Fitting an antibody to the loops of a MaoC family dehydratase

A protein surface made mostly of loops poses an awkward chemical problem. Backbone groups, charges and greasy side chains lie close together, and a binder has to compensate each polar group for the water it displaces. Here that surface belongs to a bacterial MaoC family dehydratase, and the binder is an antibody Fv. All structures and binding outcomes below are computed predictions, with no assay behind them.

Target sequence: MKATRIKVFSDEDIRKFAEVSGDTNAIHLDDEYAAKSRFGKRIVHGMLTASVVSAILGIDFPGLGTVYLSQSLQFKAPVFIGDQITAQVELIKYREERRIATFRTTCTNQDGVLVLDGEAVVLVPEG

Starting antibody: VH: QVQLQQSGPRLVRPSQTLSLTCAISGDSIDSEFVLWSWIRQSPSRGLEWLGRTLLQEKWVNYYAVSVKSRITVNPDTSRNQFTLQLNSVTPEDTALYYCARIAAYYYRGKRTEYWGQGTLVTVSS VL: QSALTQPASVSGSPGQSITISCTGTSSNIGGFNAVSWYQQHPDKAPKVLLYDVSTRPSGVSSRFSGSKSGNTASLTISGLQAEDQADYHCSSADTDHQKVFGGGTKLTVL

The predicted pose of the binder on its target:
Amino acid sequence: MKATRIKVFSDEDIRKFAEVSGDTNAIHLDDEYAAKSRFGKRIVHGMLTASVVSAILGIDFPGLGTVYLSQSLQFKAPVFIGDQITAQVELIKYREERRIATFRTTCTNQDGVLVLDGEAVVLVPEG
Amino acid sequence: QVQLQQSGPRLVRPSQTLSLTCAISGDSIDSEFVLWSWIRQSPSRGLEWLGRTLLQEKWVNYYAVSVKSRITVNPDTSRNQFTLQLNSVTPEDTALYYCARIAAYYYRGKRTEYWGQGTLVTVSS
Amino acid sequence: QSALTQPASVSGSPGQSITISCTGTSSNIGGFNAVSWYQQHPDKAPKVLLYDVSTRPSGVSSRFSGSKSGNTASLTISGLQAEDQADYHCSSADTDHQKVFGGGTKLTVL
């Protein structure tokens, strides 16, 4: 059982996330700084990429009423503005008596490169 | 300097398997985040991406929908090469086949892309 | 039928500027900044001129530039030279980790 979302991050998205989160690191916002970095271009905040997983869990599957208990994250590769990110959650364990589900949570880019891997543990809504 | 050298048969009969090899010099097949790709070109279809393999902790493959049921792309780390295998070929598979090394990331501000010389494969009785 | 539409041919005189269009859909050009342009001389493999819409690899002349608007990407060649006579191809990422090409454009330098 799986659910997915596709997100393409824009410059506007990055600037909004920097404002809301306070993460104004030059690697995300400054083209000249990023051009000299090992990445060669500005990169999307790893936590912004991860936020698409939260949207799936909270809206799509399990959906409204889901409570986040934990999330592990491994950032496997950078994400650039304009990359198409496919976020996926896959149910790997469900403790029905406690309504606790464990999901594998991944993000891949348009080339199929894994950019994010991890696990989410959630309390699923009743009924 | 990275170079890709292609080899393989130039004539394949219908229903047989087309197999091509791309040998790599100036780089290693087990470089991570490199799309080891196959593309073909024909007068009727122009350039057509067929698929690729990528090493990221393990080998991961993606194939064009049009050939997904018949194609395999395999790395060969012992010989520093990768291969294309296309099963059950028909005359529609006649094309000039290219291998390519396409970097998935910027390195020193650049993404690199290198193509082999091309191998014309004719599928005919 | 190519997923991306290019004009079959374009022509120009030395010193002029020309533009080659590449039109797709929201599932490819419109949805990604992953457009590449290739130059292909007769009997040669394609050579990448631009990637990520507008980025030039090392060794590619600044006479080649790229842009996109909506579902259409454009390659502009300024200061046209005789050696620019070639076929030009566009490509883009597409949904489901696919890659698509245009049908190609033959540039004739008059």

Residues are numbered sequentially along each chain, without an antibody numbering scheme. Each mutant is made from, and compared with, the baseline, meaning the best design so far.

What happens on changing light-chain Phe32 to Leu? The original ring rests against target Gln84 and Gln110.

Result: The substitution is predicted to weaken binding, so Phe stays. Leu keeps the Gln84 contact but misses Gln110, and heavy-chain Tyr105 picks up target Val113. The shorter, branched side chain probably cannot span both glutamines.

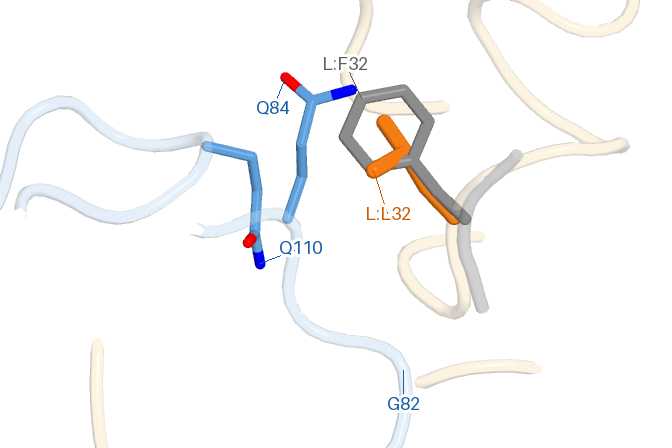
Light-chain Phe32 to Leu beside target Gly82, Gln84 and Gln110, with the old side chain gray, the new one orange and target residues blue. These views use one predicted model apiece and draw its polar contacts as dashes; the text counts only contacts that most of the models share.

What about heavy-chain Tyr107 to Glu, at a position with no lasting target contact?

Result: This mutant is expected to enhance affinity and becomes the baseline. Glu finds no steady partner either, although heavy-chain Tyr105 again gains target Val113. Direct contacts do not explain the benefit, but longer-range attraction to target Arg38 is a possibility.

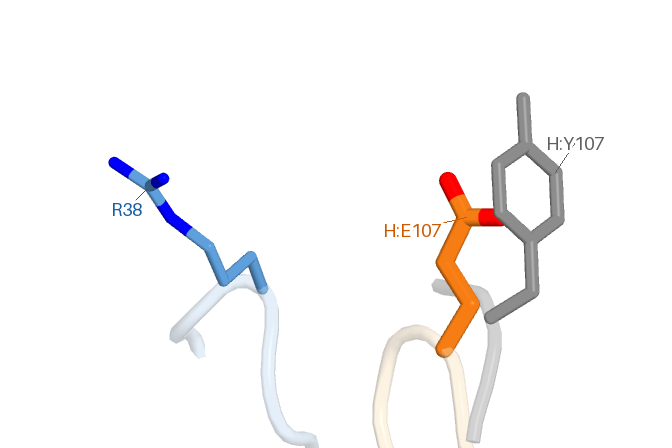
Heavy-chain Tyr107 to Glu, shown with target Arg38.

How do heavy-chain Arg52 to His and Leu54 to His fare together? Arg52 hydrogen-bonds to the backbone of target Asp111, while Leu54 leans on target Val113.

Result: The pair is computed to be favorable, and both are kept. The histidines preserve those contacts, and heavy-chain Tyr62 adds a hydrogen bond to the backbone of target Gly112. The compact rings may let this target loop settle more closely, though neither can be credited alone.

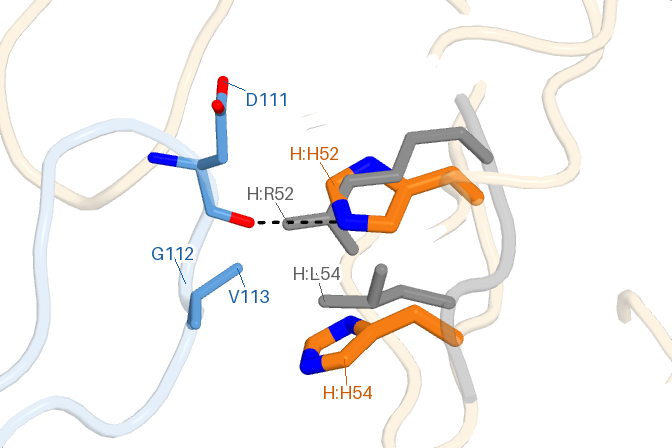
Heavy-chain Arg52 to His and Leu54 to His beside target Asp111, Gly112 and Val113.

What follows from heavy-chain Glu107 to Arg with light-chain Gly31 to Lys? Glu107 has no regular partner on the target, and Gly31 only grazes target Val8.

Result: Binding is predicted to weaken sharply, and the baseline stands. Arg107 remains unengaged, while Lys31 brushes target Ile6, Val8 and Gln84. Heavy-chain Tyr106 gains a hydrogen bond to target Lys41, but light-chain His97 loses its bond to target Thr108. Both new positive charges may sit poorly near the target's own basic residues.

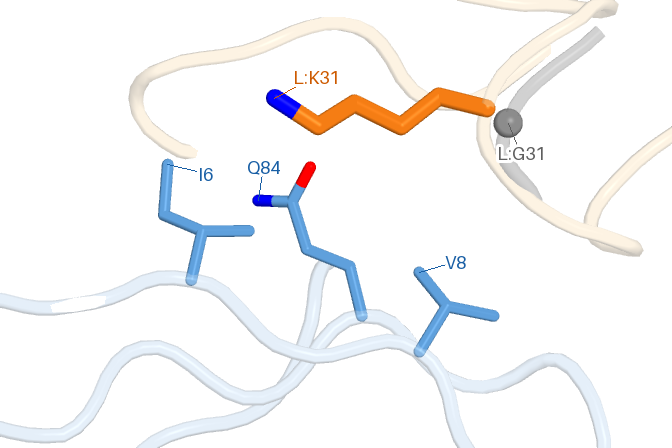
Light-chain Gly31 to Lys with target Ile6, Val8 and Gln84.

Where does heavy-chain Gln56 to Phe plus light-chain His97 to Thr lead? Gln56 lies against target Leu114 and hydrogen-bonds to its backbone. His97 bonds to target Thr108 and touches Gln110 and Gly112.

Result: The combination is expected to reduce affinity greatly and is dropped. No reliable bound arrangement emerges, so its contacts cannot be read. Plausibly, Phe cannot replace the glutamine's hydrogen bond, or Thr is too short to reach the histidine's partners.

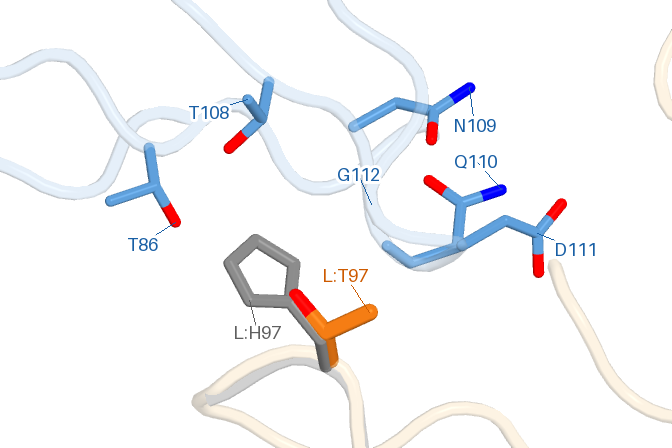
Light-chain His97 to Thr, overlaid on the earlier design's pose, with target Thr86 and Thr108 through Gly112.

What do light-chain Pro57 to Ala and His97 to Lys bring? Pro57 makes no steady target contact, whereas His97 engages target Thr108, Gln110 and Gly112.

Result: They are predicted to improve binding, and both join the baseline. Lys97 retains the histidine's contacts and adds hydrogen bonds to target Thr86 and the Asn109 backbone. Light-chain Phe32 also gains contact with target Gln110, while Ala57 stays unengaged. A long, flexible donor reaching several oxygens is the likelier cause, but it is not tested alone.

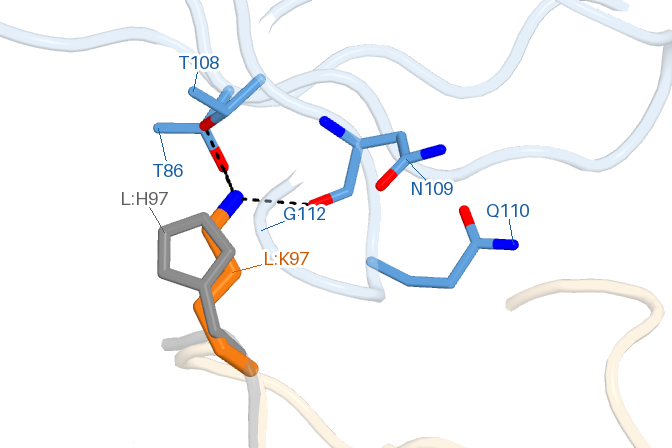
Light-chain His97 to Lys among target Thr86, Thr108, Asn109, Gln110 and Gly112.

How does the site respond to heavy-chain Leu35 to Tyr and light-chain Gly31 to Trp? Leu35 sits against target Asp111, and Gly31 just reaches target Val8.

Result: This mutant is computed to be strongly unfavorable and is set aside. Its placement on the target is too uncertain to interpret. Either large ring might crowd a space suited to a smaller residue.

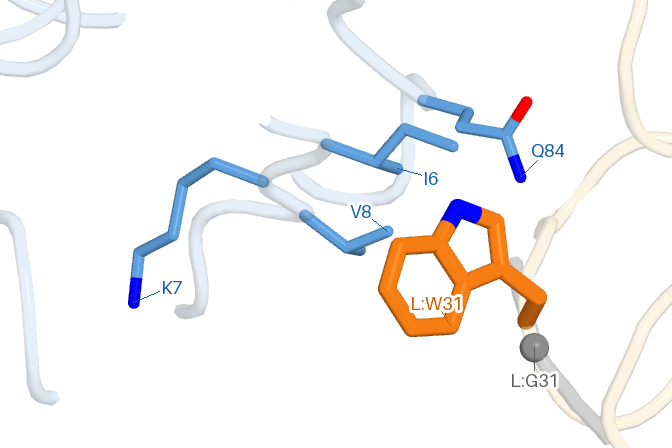
Light-chain Gly31 to Trp, overlaid on the earlier design's pose, with target Ile6, Lys7, Val8 and Gln84.

What of heavy-chain Glu57 to Tyr with light-chain Gly31 to Leu? Glu57 forms a salt bridge with target Lys76, and Gly31 skims target Val8.

Result: A large reduction in affinity is expected, so neither is kept. Tyr57 lies along Lys76 and hydrogen-bonds to it, and Leu31 presses on Val8, but light-chain Asn33 loses its backbone hydrogen bond to target Gly82. The new contacts apparently do not repay the loss of that bond and the charge pair.

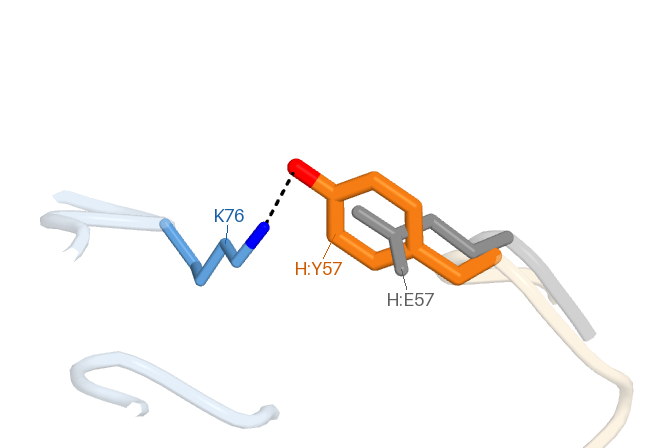
Heavy-chain Glu57 to Tyr beside target Lys76.

What comes of heavy-chain Gln56 to Asp and light-chain Lys97 to Trp? Gln56 holds target Leu114, while Lys97 bonds to target Thr86, Thr108 and Asn109 and touches Gln110 and Gly112.

Result: Together they are predicted to impair binding severely, leaving the baseline in place. Asp56 preserves the Leu114 contacts. Trp97 covers Thr86, Gln110 and Gly112 and keeps the Asn109 backbone bond, but no longer bonds to the threonines. Heavy-chain Tyr105 also loses contact with target Ala77 and its hydrogen bonds to Pro78 and Asn109, suggesting that the bulky indole may shift the wider interface.

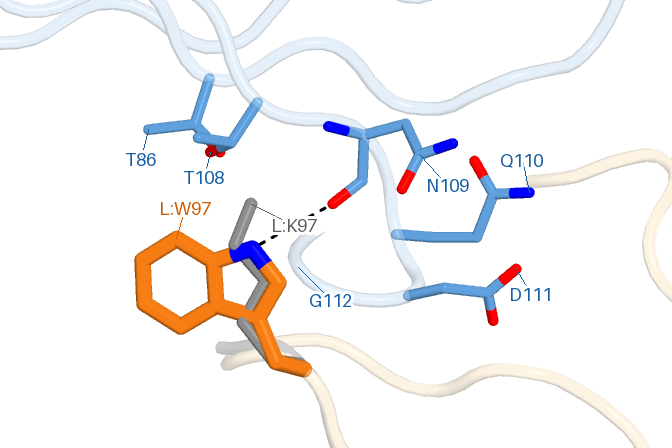
Light-chain Lys97 to Trp with target Thr86 and Thr108 through Gly112.

How does heavy-chain Tyr106 to Arg combine with light-chain Phe32 to Met? Tyr106 rests on target Gly40 and Lys41, and Phe32 on target Gln84 and Gln110.

Result: Binding is predicted to strengthen, and this mutant becomes the baseline. Arg106 lies against target Phe39 and Gly40. Met32 reaches both glutamines, perhaps because it is longer and more flexible than the Leu tried earlier. Either substitution could supply the gain.

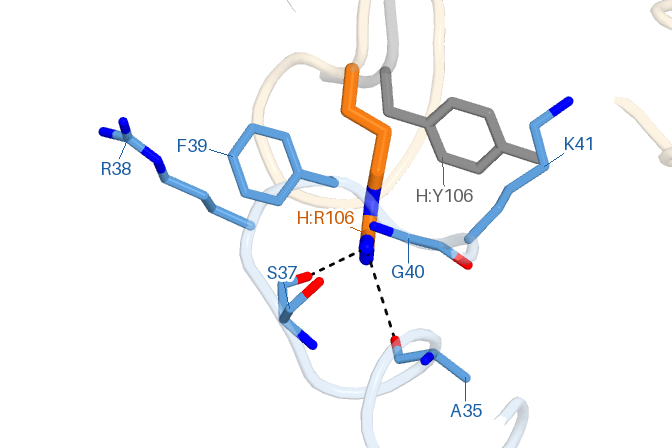
Heavy-chain Tyr106 to Arg with target Ala35 and Ser37 through Lys41.

What is the effect of light-chain Asn33 to His and Ala34 to Asn? Asn33 touches target Gly82 and bonds to it backbone to backbone, while Ala34 meets target Gln110.

Result: The pair is computed to be highly unfavorable and is discarded. His33 moves to target Gln84, and Asn34 only skirts target Lys41 and Ile81 through Asp83. Light-chain Met32 trades both glutamines for target Val8, and light-chain Lys97 loses its bond to target Asn109. The loop seems to slip out of register, and new contacts elsewhere do not compensate.

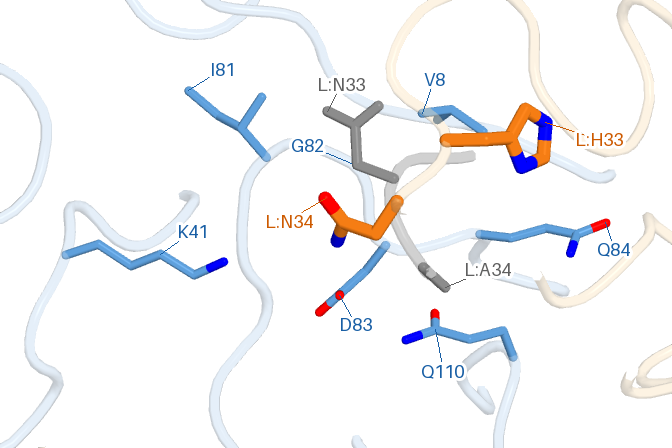
Light-chain Asn33 to His and Ala34 to Asn with target Val8, Lys41, Ile81 through Gln84, and Gln110.

What happens with heavy-chain Glu57 to Leu and light-chain Asp52 to Asn? These acids form salt bridges with target Lys76 and Lys41, respectively.

Result: The substitutions are expected to reduce affinity, so the acids stay. Each replacement makes only glancing contact with its lysine. Since Asn is nearly the same shape as Asp, lost charge is a reasonable explanation, though the positions are not separated.

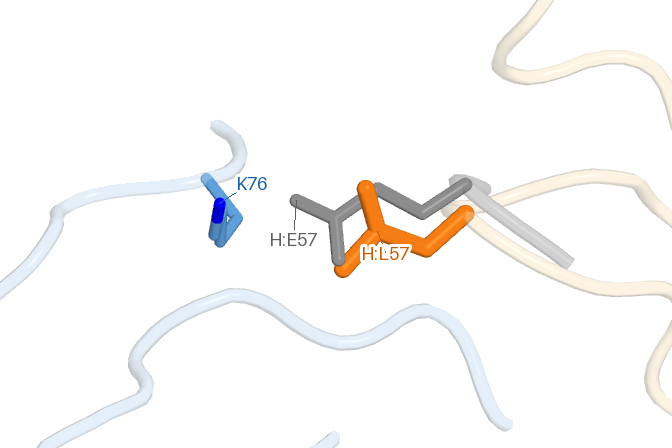
Heavy-chain Glu57 to Leu beside target Lys76.

And heavy-chain Glu57 to Asn with light-chain Gly31 to Tyr? In the baseline, Glu57 pairs with target Lys76 and Gly31 lightly touches target Val8.

Result: This mutant is predicted to impair binding and is not adopted. Asn57 has no stable partner. Tyr31 settles on Val8 and heavy-chain Arg106 bonds to the backbone of target Phe39, but light-chain Met32 loses target Gln110. The missing salt bridge probably contributes again.

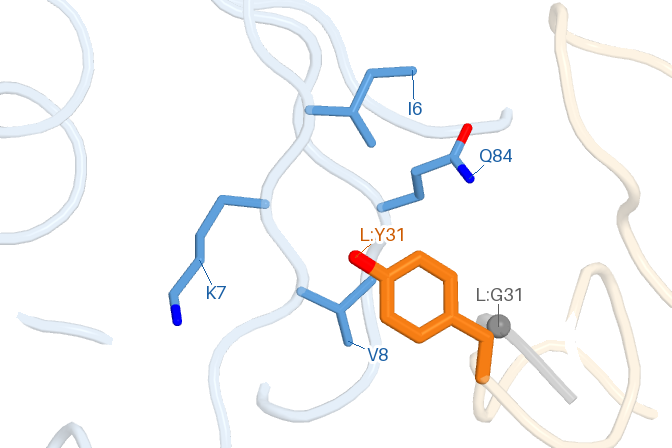
Light-chain Gly31 to Tyr with target Ile6, Lys7, Val8 and Gln84.

What do heavy-chain Tyr105 to Gly and Arg106 to Tyr do? Tyr105 covers target Ala77, Pro78, Phe80 and Val113, bonding to Asn109 and the Pro78 backbone. Arg106 touches target Phe39 and Gly40.

Result: Predicted binding is about the same, and the baseline is retained. Gly105 scarcely reaches Phe80, but Tyr106 takes over the hydrophobic patch and the Asn109 bond. Heavy-chain Arg108 adds hydrogen bonds to the backbone of target Ala35, Ser37 and Arg38. The loop appears able to deliver a tyrosine from either position.

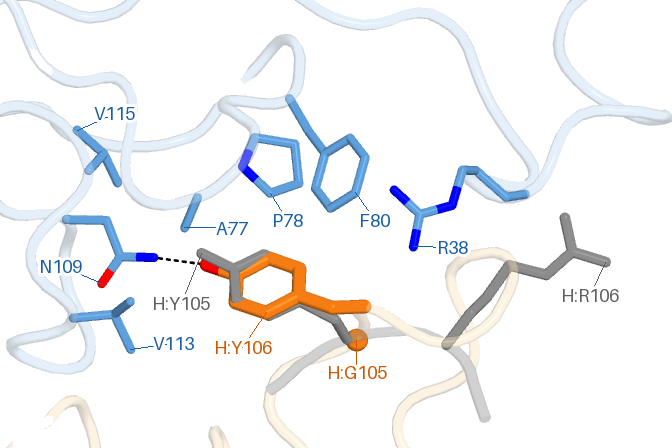
Heavy-chain Tyr105 to Gly and Arg106 to Tyr with target Arg38, Ala77, Pro78, Phe80, Asn109, Val113 and Val115.

The best design overall carries heavy-chain His52, His54, Arg106 and Glu107 with light-chain Met32, Ala57 and Lys97. Together these substitutions are predicted to strengthen binding greatly over the start, and the interface is modelled with confidence.

Final antibody: VH: QVQLQQSGPRLVRPSQTLSLTCAISGDSIDSEFVLWSWIRQSPSRGLEWLGHTHLQEKWVNYYAVSVKSRITVNPDTSRNQFTLQLNSVTPEDTALYYCARIAAYRERGKRTEYWGQGTLVTVSS VL: QSALTQPASVSGSPGQSITISCTGTSSNIGGMNAVSWYQQHPDKAPKVLLYDVSTRASGVSSRFSGSKSGNTASLTISGLQAEDQADYHCSSADTDKQKVFGGGTKLTVL

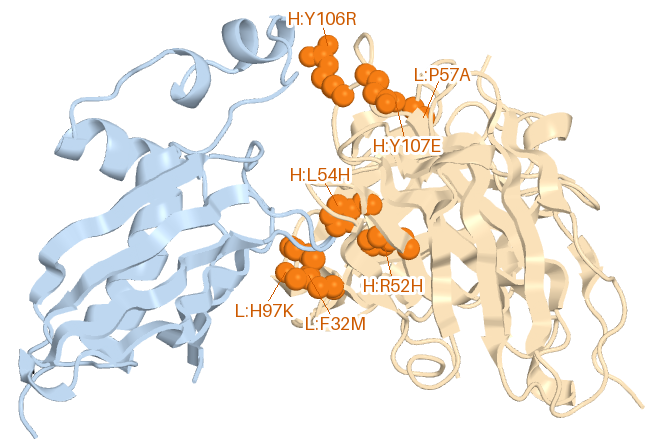
The whole final complex, with the target pale blue, the binder pale orange and side chains that differ from the start as orange spheres.

For this target, the predictions favor a tyrosine from heavy-chain position 105 or 106 over target Ala77, Pro78, Phe80 and Val113, with acids at heavy-chain 57 and light-chain 52 facing target Lys76 and Lys41. Along the target's Thr108 to Leu114 stretch, they favor hydrogen-bonding residues: a slender Lys at light-chain 97, His at heavy-chain 52 and Gln at heavy-chain 56. Light-chain 32 does best with enough reach for target Gln84 and Gln110, beside an Asn33 that keeps its backbone paired with target Gly82.

The predictions disfavor neutralizing those acids, putting Thr or Trp at light-chain 97, and enlarging light-chain Gly31, light-chain Ala34 or heavy-chain Leu35. Each of these warnings comes from paired substitutions, so the blame at any single position remains an inference.